# Fitting a nanobody to a cysteine dioxygenase family protein

How can one binder satisfy exposed backbone, positive charge and a surface of small side chains at once? This site, on a cysteine dioxygenase family protein from a Xanthomonadales bacterium, presents all three. Every structure and outcome here reflects a computer model's assessment of the interface, not a laboratory measurement.

Target sequence: MSCPSFQPSHPLIQAVDRCVDSASDEVCTAALRKTLCQMIRNGQLQLPDEVYEPVTGHYARRELYRSDRYGYSMIAMTWGPGQGTPIHDHSGMWCVEGVIRGTIEVVQYEMTGCSGERFRFEERGCIQAGEGSAGSLLPPHEYHTIANPSDSEVAVSLHIYKGDMCRCAVFSPEGDNWYGRQWRDLGLD

Starting nanobody: QVQLVESGGGSVQAGGSLRLSCAASGSTDDIEAMGWFRQAPGKEREGVAALAIDENMTYYANSVKGRFTVSLDNAKNTVYLQMNSLKPEDTALYYCAAGDDDEDPDNLLEDAPYWGQGTQVTVSA

The predicted pose of the binder on its target:
């Protein structure tokens, strides 16, 4: 069953529209991050009940909005206990993300080399981020993993992408910090 | 203006511990995150550990995860770095940094406007 979409008149959508009507990606993402952070912390963000229900075997992705005018998409992600991602990119798009419930663990990676179809990554650091945190990702600093570090609690995050995020690159380990790239179609739950 | 004053550096043998302190003074009302960077000779400065003032967000570099702990004394505007199980590769000049609008978990203190003068940590084999 599809998750209910936001209406264009919803306060969050109106706030996002104002931010993405900006001159540059840097100005847009900075404004969007601050707006999202403020709305989460002020209790102004009501998500459909479905986004709090994890699915078995993978994190859930539920599209809450797609802007016909500006092209951005808004995805809620539900992280059951211990669920996470491989290293991935965002198809060359900026992403702004906020933590709605629980805590997520973000591990940052830097791509340090490539040889043919193999890629080398180095882990730079680990961030634990709780409710009301919001961050932005712009190329070339877009590689990370996301995981729910709790063994018992659900986490929920809201992601806003420049466009339709239906596909990304994921990177699977092949030994000695080398990774193979695979393109992954991103489904909805 | 914000002034950051580090203390607690010194020399220790591998496996030892040190605790760094960084006190913030001046116009501190706008500081939203504090943290630690380090620079070894011939290397670029790297982030070590940081936290948001409201403590809803923490960062650790991979090289120190599990060994170092960053913490904050809210009443004193002082951030600490507890460094355990020290290794020779931890030898560096350690800098305190603070930011006034940095609530971004993906970019914590990346462009921090305030920096201390640094305190030397030397770990001998």
């Amino acid at each position: 069953m599809s998750c209910p979409s936001f209406q264009p008149s919803h306060p969050l959508i109106q706030a996002v529209d104002r931010c993405v009507d900006s001159a540059s990606d840097e100005v847009c993402t900075a404004a969007l991050r601050k707006t999202l952070c403020q709305m989460i912390r002020n209790g102004q963000l009501q998500l459909p009940d479905e986004v709090y229900e994890p699915v078995t075997g993978h994190y859930a992705r539920r599209e809450l909005y797609r802007s016909d005018r500006y092209g951005y998409s808004m995805i809620a992600m539900t992280w059951g206990p211990g669920q996470g991602t491989p290293i991935h990119d965002h198809s060359g798009m900026w992403c702004v993300e906020g933590v709605i419930r629980g805590t997520i663990e973000v591990v940052q990676y830097e791509m340090t080399g490539c040889s043919g179809e193999r890629f080398r990554f180095e882990e730079r650091g680990c961030i634990q981020a709780g409710e009301g945190s919001a961050g932005s990702l712009l190329p070339p600093h877009e590689y990370h993993t996301i995981a729910n570090p709790s063994d018992s609690e659900v986490a929920v995050s809201l992601h806003i992408y420049k466009g339709d995020m239906c596909r990304c690159a994921v990177f699977s380990p092949e030994g000695d910090n080398w990774y193979g790239r695979q393109w992954r179609d991103l489904g909805l739950d | 203006q914000v002034q950051l004053v580090e203390s607690g550096g010194g020399s220790v043998q591998a496996g030892g511990s040190l605790r760094l302190s960084c006190a913030a003074s001046g116009s501190t009302d706008d500081i939203e995150a504090m943290g630690w960077f380090r620079q070894a000779p011939g290397k670029e400065r790297e982030g070590v550990a940081a936290l948001a003032i409201d403590e809803n967000m923490t960062y650790y570099a991979n090289s120190v995860k599990g060994r170092f702990t960053v913490s904050l004394d809210n009443a004193k505007n002082t951030v600490y770095l507890q460094m355990n199980s020290l290794k020779p590769e931890d030898t560096a000049l350690y800098y305190c940094a603070a930011g006034d609008d940095d609530e971004d978990p993906d970019n914590l203190l990346e462009d921090a406007p305030y920096w201390g003068q640094g305190t030397q940590v030397t770990v001998s084999a």

Numbering is sequential along each chain, not by an antibody scheme. Initially, binder N56, T58, Y60 and N62 form backbone hydrogen bonds with target G130, Q128, C126 and R124, respectively. Each variant is compared with the working design, the best so far.

## 1. Y59L/D106S

Binder Y59, in CDR2, rests against target G125 and I127, while the backbone of binder D106, in CDR3, hydrogen-bonds to target Q108. With Y59L/D106S, predicted affinity falls, and neither substitution is kept.

The pose shifts: L59 retains its partners, but S106 only grazes target Q108 and R124, and binder N62 loses its backbone bond. Weaker polar anchoring may be responsible.

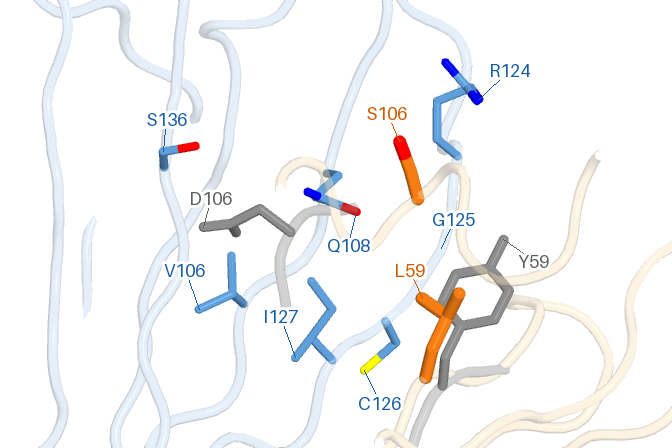
Y59L/D106S near target Q108, G125 and I127, with old side chains gray, new ones orange and target residues blue. In every panel, a dashed line is a polar contact in that particular model; the text counts only contacts that most of the models share.

## 2. M57D/Y59L/P105W

Binder M57 and Y59 both lie against target I127, which binder P105 only brushes. The combination is strongly disfavored by the calculation and dropped.

No reliable pose emerges. Charge beside a hydrophobic residue or tryptophan's bulk could be costly, but there are no contacts to confirm this.

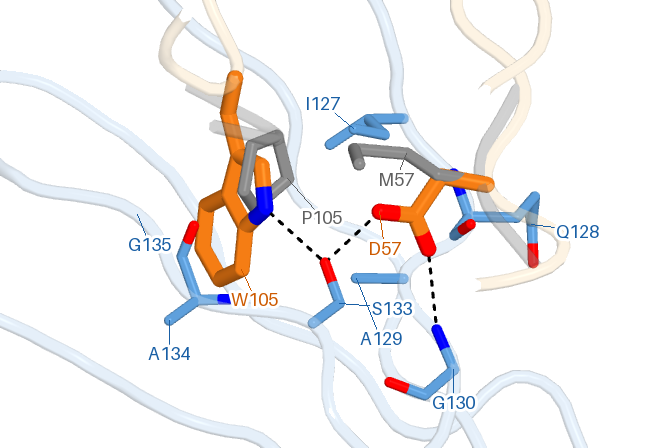
P105W and M57D near target I127, A129 and A134.

## 3. N56D/D104E/P105L

Binder N56 bonds to the backbone of target G130 and E131, binder D104 leans on target R33, and binder P105 makes only glancing contact. Predicted affinity falls sharply, leaving the starting design in place.

The complex is again too uncertain for contacts to explain the loss.

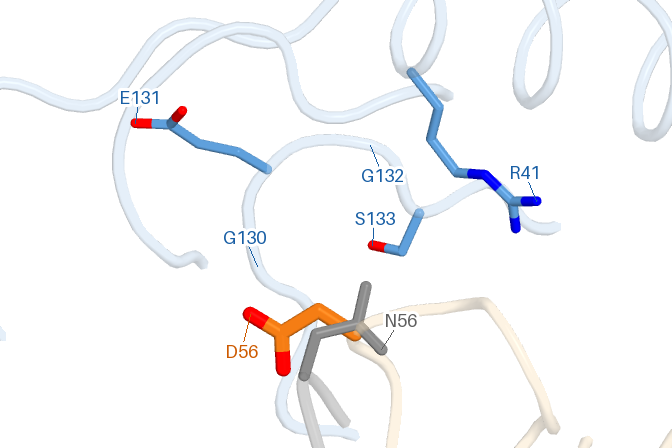
N56D near target G130 and E131.

## 4. D54E/M57I/P113K

Binder D54 forms a salt bridge with target R41, binder M57 touches target I127, and binder P113 has no lasting partner. This variant is favored by the calculation and becomes the working design.

E54 preserves the bridge, I57 meets target S133, and K113 remains unengaged. The backbones of binder D102 and E103 gain hydrogen bonds to target R33. Better seating of CDR3 may help, though no single substitution can be credited.

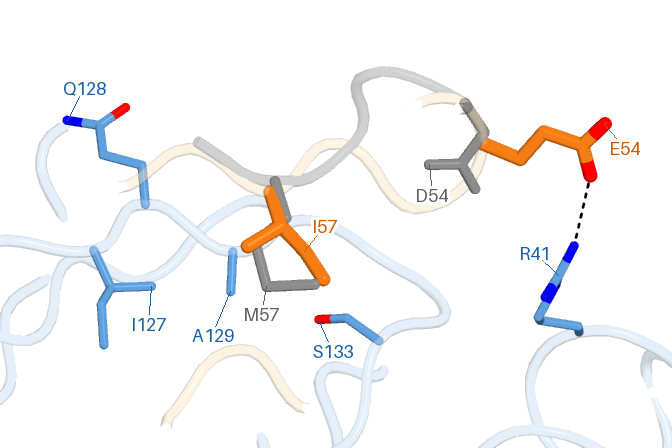
M57I and D54E near target R41, I127 and S133.

## 5. N56P/D106E

Binder N56 pairs with the backbone of target G130. Binder D106 now contacts target Q108, S136 and L137, close to the negative charge of E97. Predicted affinity falls, so the pair is discarded.

P56 keeps the backbone bond, but E106 holds only target Q108, and binder P105 leaves target A134. A looser CDR3 is a plausible cause.

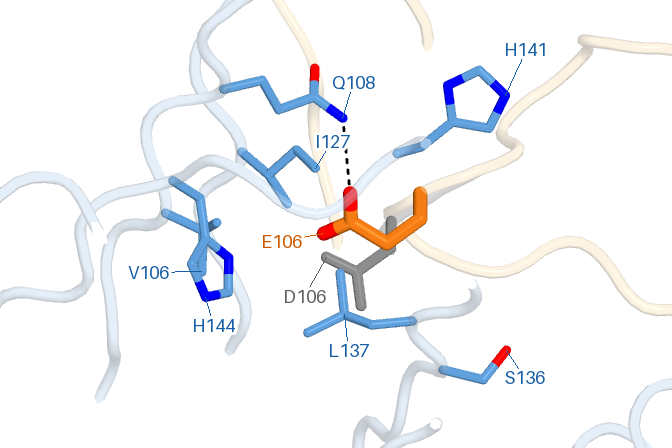
D106E near target Q108, S136 and L137.

## 6. D104L/D106E

Binder D104 touches target R33 and G135 and hydrogen-bonds to S136, whose backbone also binds binder D106. The calculation disfavors replacing them with leucine and glutamate, and the working design stands.

L104 lies against target A134 and G135, while E106 scarcely reaches the surface. Leucine's side chain cannot hydrogen-bond, and losing the links to target S136 probably matters.

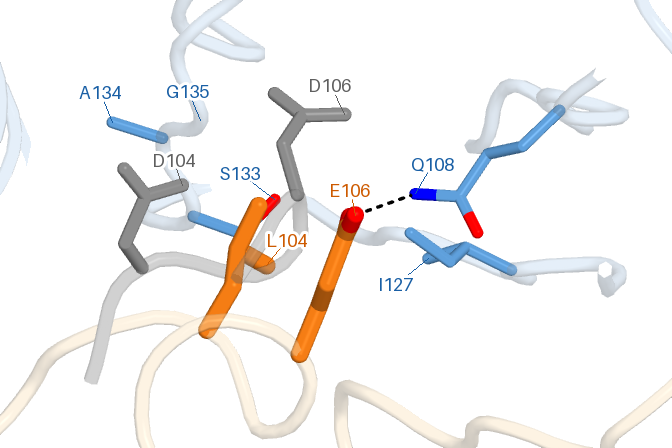
D106E and D104L near target Q108, A134 and G135, with the old binder laid onto the new pose.

## 7. E54G/Y59V

Binder E54 pairs with the charge of target R41, and binder Y59 covers target G125. A large fall in predicted affinity follows, and neither substitution is retained.

The binder cannot be placed with confidence. Glycine may loosen CDR2, and valine offers less surface than tyrosine, but both explanations are conjecture.

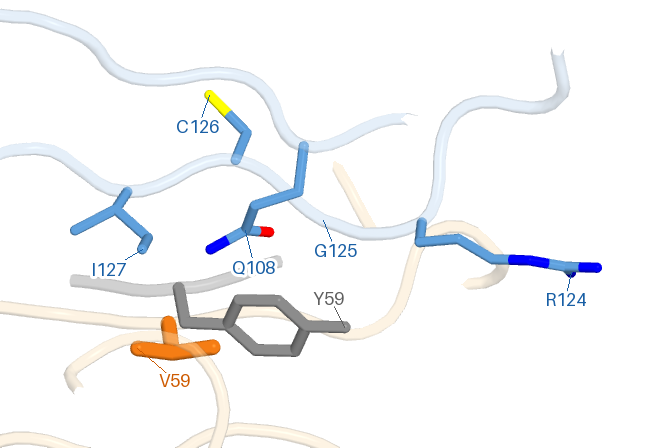
Y59V near target G125 and I127.

## 8. E54T/P105V

Binder E54 bridges to target R41, while binder P105 sits on target A129, A134 and G135. Predicted affinity rises, and both substitutions are carried forward.

T54 has no persistent contact, so a salt bridge here appears dispensable. V105 nestles against target A129, S133 and A134 and forms a backbone hydrogen bond with A134. Valine has the backbone NH that proline lacks, a likely contributor, although the two substitutions are not separated.

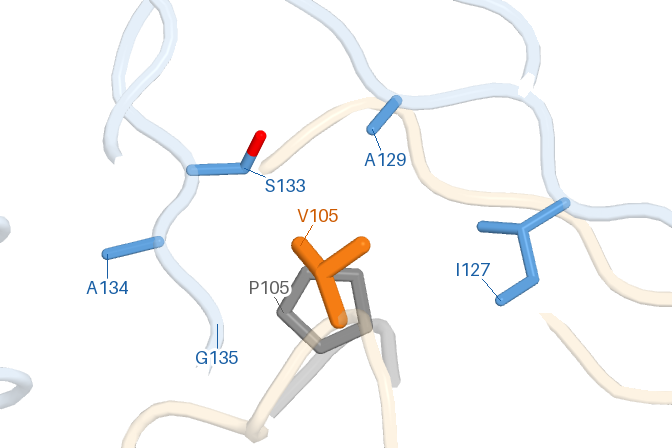
P105V near target A129, S133 and A134.

## 9. D106E/D111H

Binder D106 bonds to target Q108 and S136 and touches G135 and L137; binder D111 has no regular partner. The pair is favored by the calculation and joins the working design.

E106 adds side-chain hydrogen bonds to target Q108 and H144, despite remaining near E97. H111 stays unengaged, and binder E103 gains a salt bridge with target R41. Glutamate's reach may pay off only with suitable neighbours: variants 5 and 6 also contain it, but carry other substitutions and lack V105.

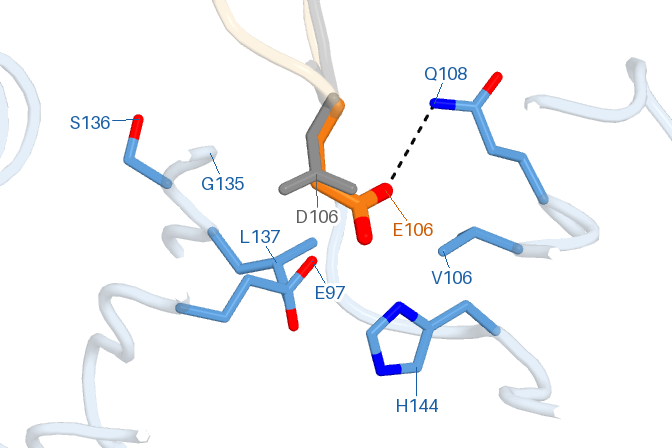
D106E near target E97, Q108 and H144.

## 10. N56P/G99T/D104L

Binder N56 engages target G130 and E131, and binder G99 has no stable contact. Binder D104 now combines a salt bridge to target R33 with its bonds to S136. Predicted affinity falls steeply, and the variant is set aside.

P56 loses the bond to target E131, T99 finds no partner, and L104 merely skims target R33. Binder V105 also loses some packing, suggesting that the aspartate helps hold its neighbour in place.

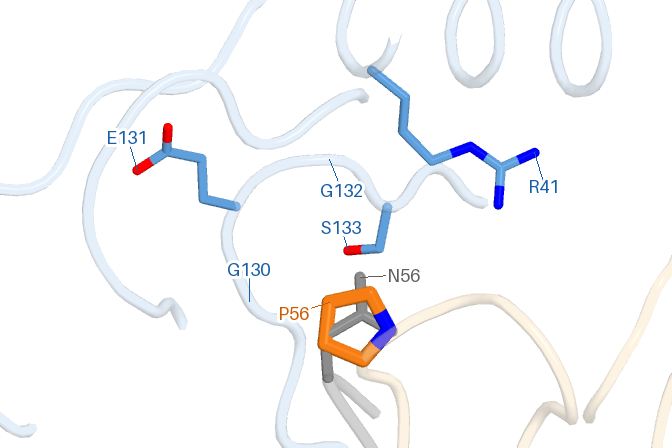
N56P near target G130, E131 and S133.

## 11. T54S/D104E/V105I

Binder T54 grazes target R41, binder D104 links target R33 and S136, and binder V105 fits the patch around target A134. These conservative substitutions are heavily disfavored by the calculation and are not adopted.

The S54 backbone bonds to target R41, but E104 keeps only a bond to target S136, and I105 loses steady contact. This part of CDR3 may have little room for longer side chains.

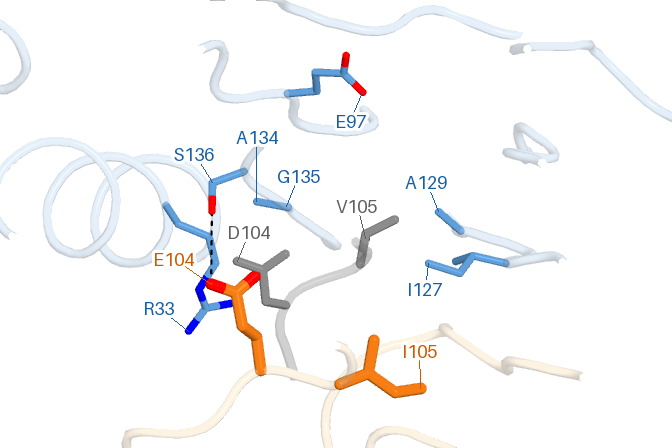
D104E and V105I near target R33, A134 and S136.

## 12. D101E/L109F

Binder D101 forms salt bridges with target R33 and K34, whereas binder L109 has no consistent contact. The working design is retained, as predicted affinity falls by a wide margin.

E101 bridges only to target K34, and binder E103 loses target R41. F109 remains unengaged. Either altered carboxylate placement or the larger ring could disturb the loop.

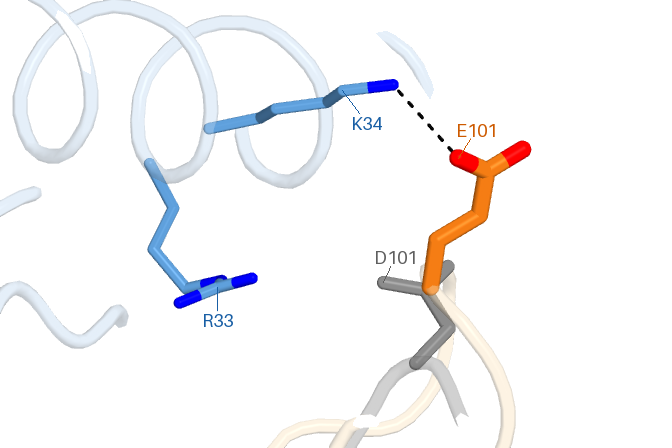
D101E near target R33 and K34.

## 13. N56P/D104L

Binder N56 holds target G130 and E131, and binder D104 holds target R33, G135 and S136. The calculation strongly disfavors this pair, which is dropped.

P56 retains only target G130, and L104 disengages. The large loss in variant 10 therefore does not require G99T. Missing polar contacts are a likely cause in both.

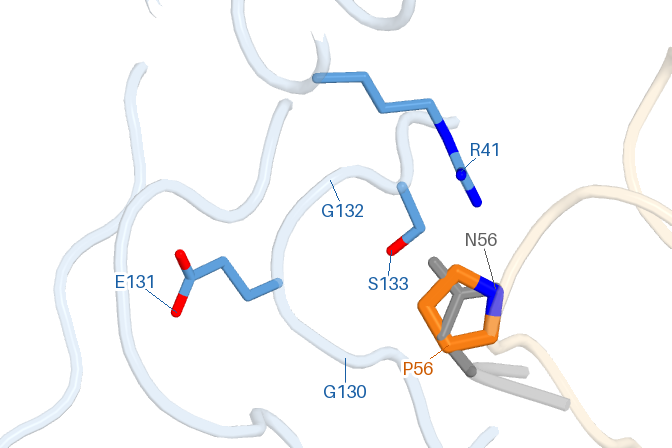
N56P near target G130 and E131.

## 14. D104Y/V105E

Binder D104 offers its carboxylate to target R33 and S136, while binder V105 covers target A129 and S133 through G135. Predicted affinity falls greatly, so nothing carries forward.

In a shifted pose, Y104 takes over much of valine's patch, and E105 makes only faint contacts. That patch probably suits a compact hydrophobic group better than a charge, especially with target E97 nearby.

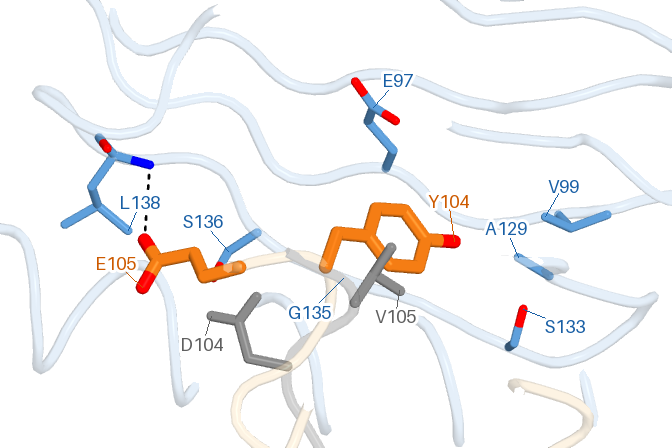
D104Y/V105E near target E97, A129 and G135, with the old binder laid onto the new pose.

## 15. A33F/N56P

Binder A33, in CDR1, makes no sustained contact, and binder N56 bonds to target G130 and E131. This variant is strongly disfavored by the calculation and discarded.

F33 gains no partner, P56 loses target E131, and binder N62 and E103 lose their bonds to target R124 and R41. Proline may subtly distort CDR2, or phenylalanine may crowd neighbouring loops.

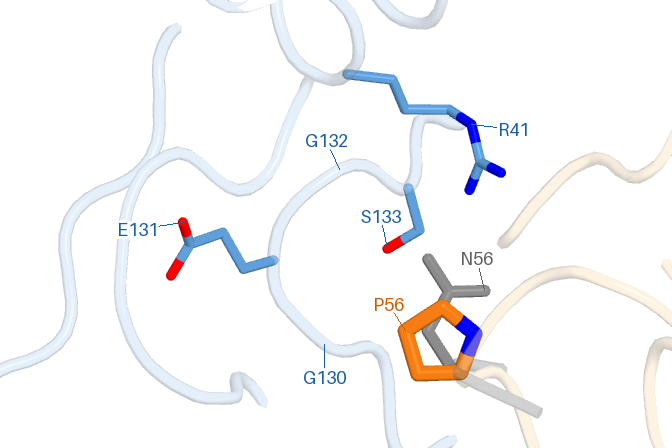
N56P near target R41, G130 and E131.

## What this target wants from a binder

The best design is variant 9, carrying D54T/M57I/P105V/D106E/D111H/P113K relative to the start. Its predicted affinity is far higher, and its interface is modelled with confidence.

Final sequence: QVQLVESGGGSVQAGGSLRLSCAASGSTDDIEAMGWFRQAPGKEREGVAALAITENITYYANSVKGRFTVSLDNAKNTVYLQMNSLKPEDTALYYCAAGDDDEDVENLLEHAKYWGQGTQVTVSA

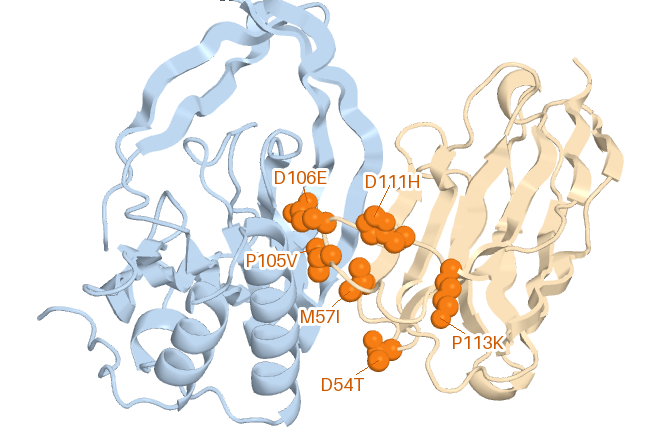
The final complex, with the target pale blue, the binder pale orange and side chains that differ from the start as orange spheres.

The predictions favor backbone pairing of binder positions 56, 58, 60 and 62 along target R124 through G130, supported by asparagine at 56, isoleucine at 57 and tyrosine at 59. In CDR3, they favor acidic D101, E103 and D104 facing target R33, K34 and R41, with D104 also bonding to target S136. Binder position 105 suits a compact valine with a free backbone NH, and beside it glutamate at 106 can reach target Q108 and H144.

They disfavor variants with proline at binder position 56, smaller aliphatic residues at 59, any tested replacement of D104, or larger or charged residues at 105. Because substitutions always come in groups here, each preference remains an inference.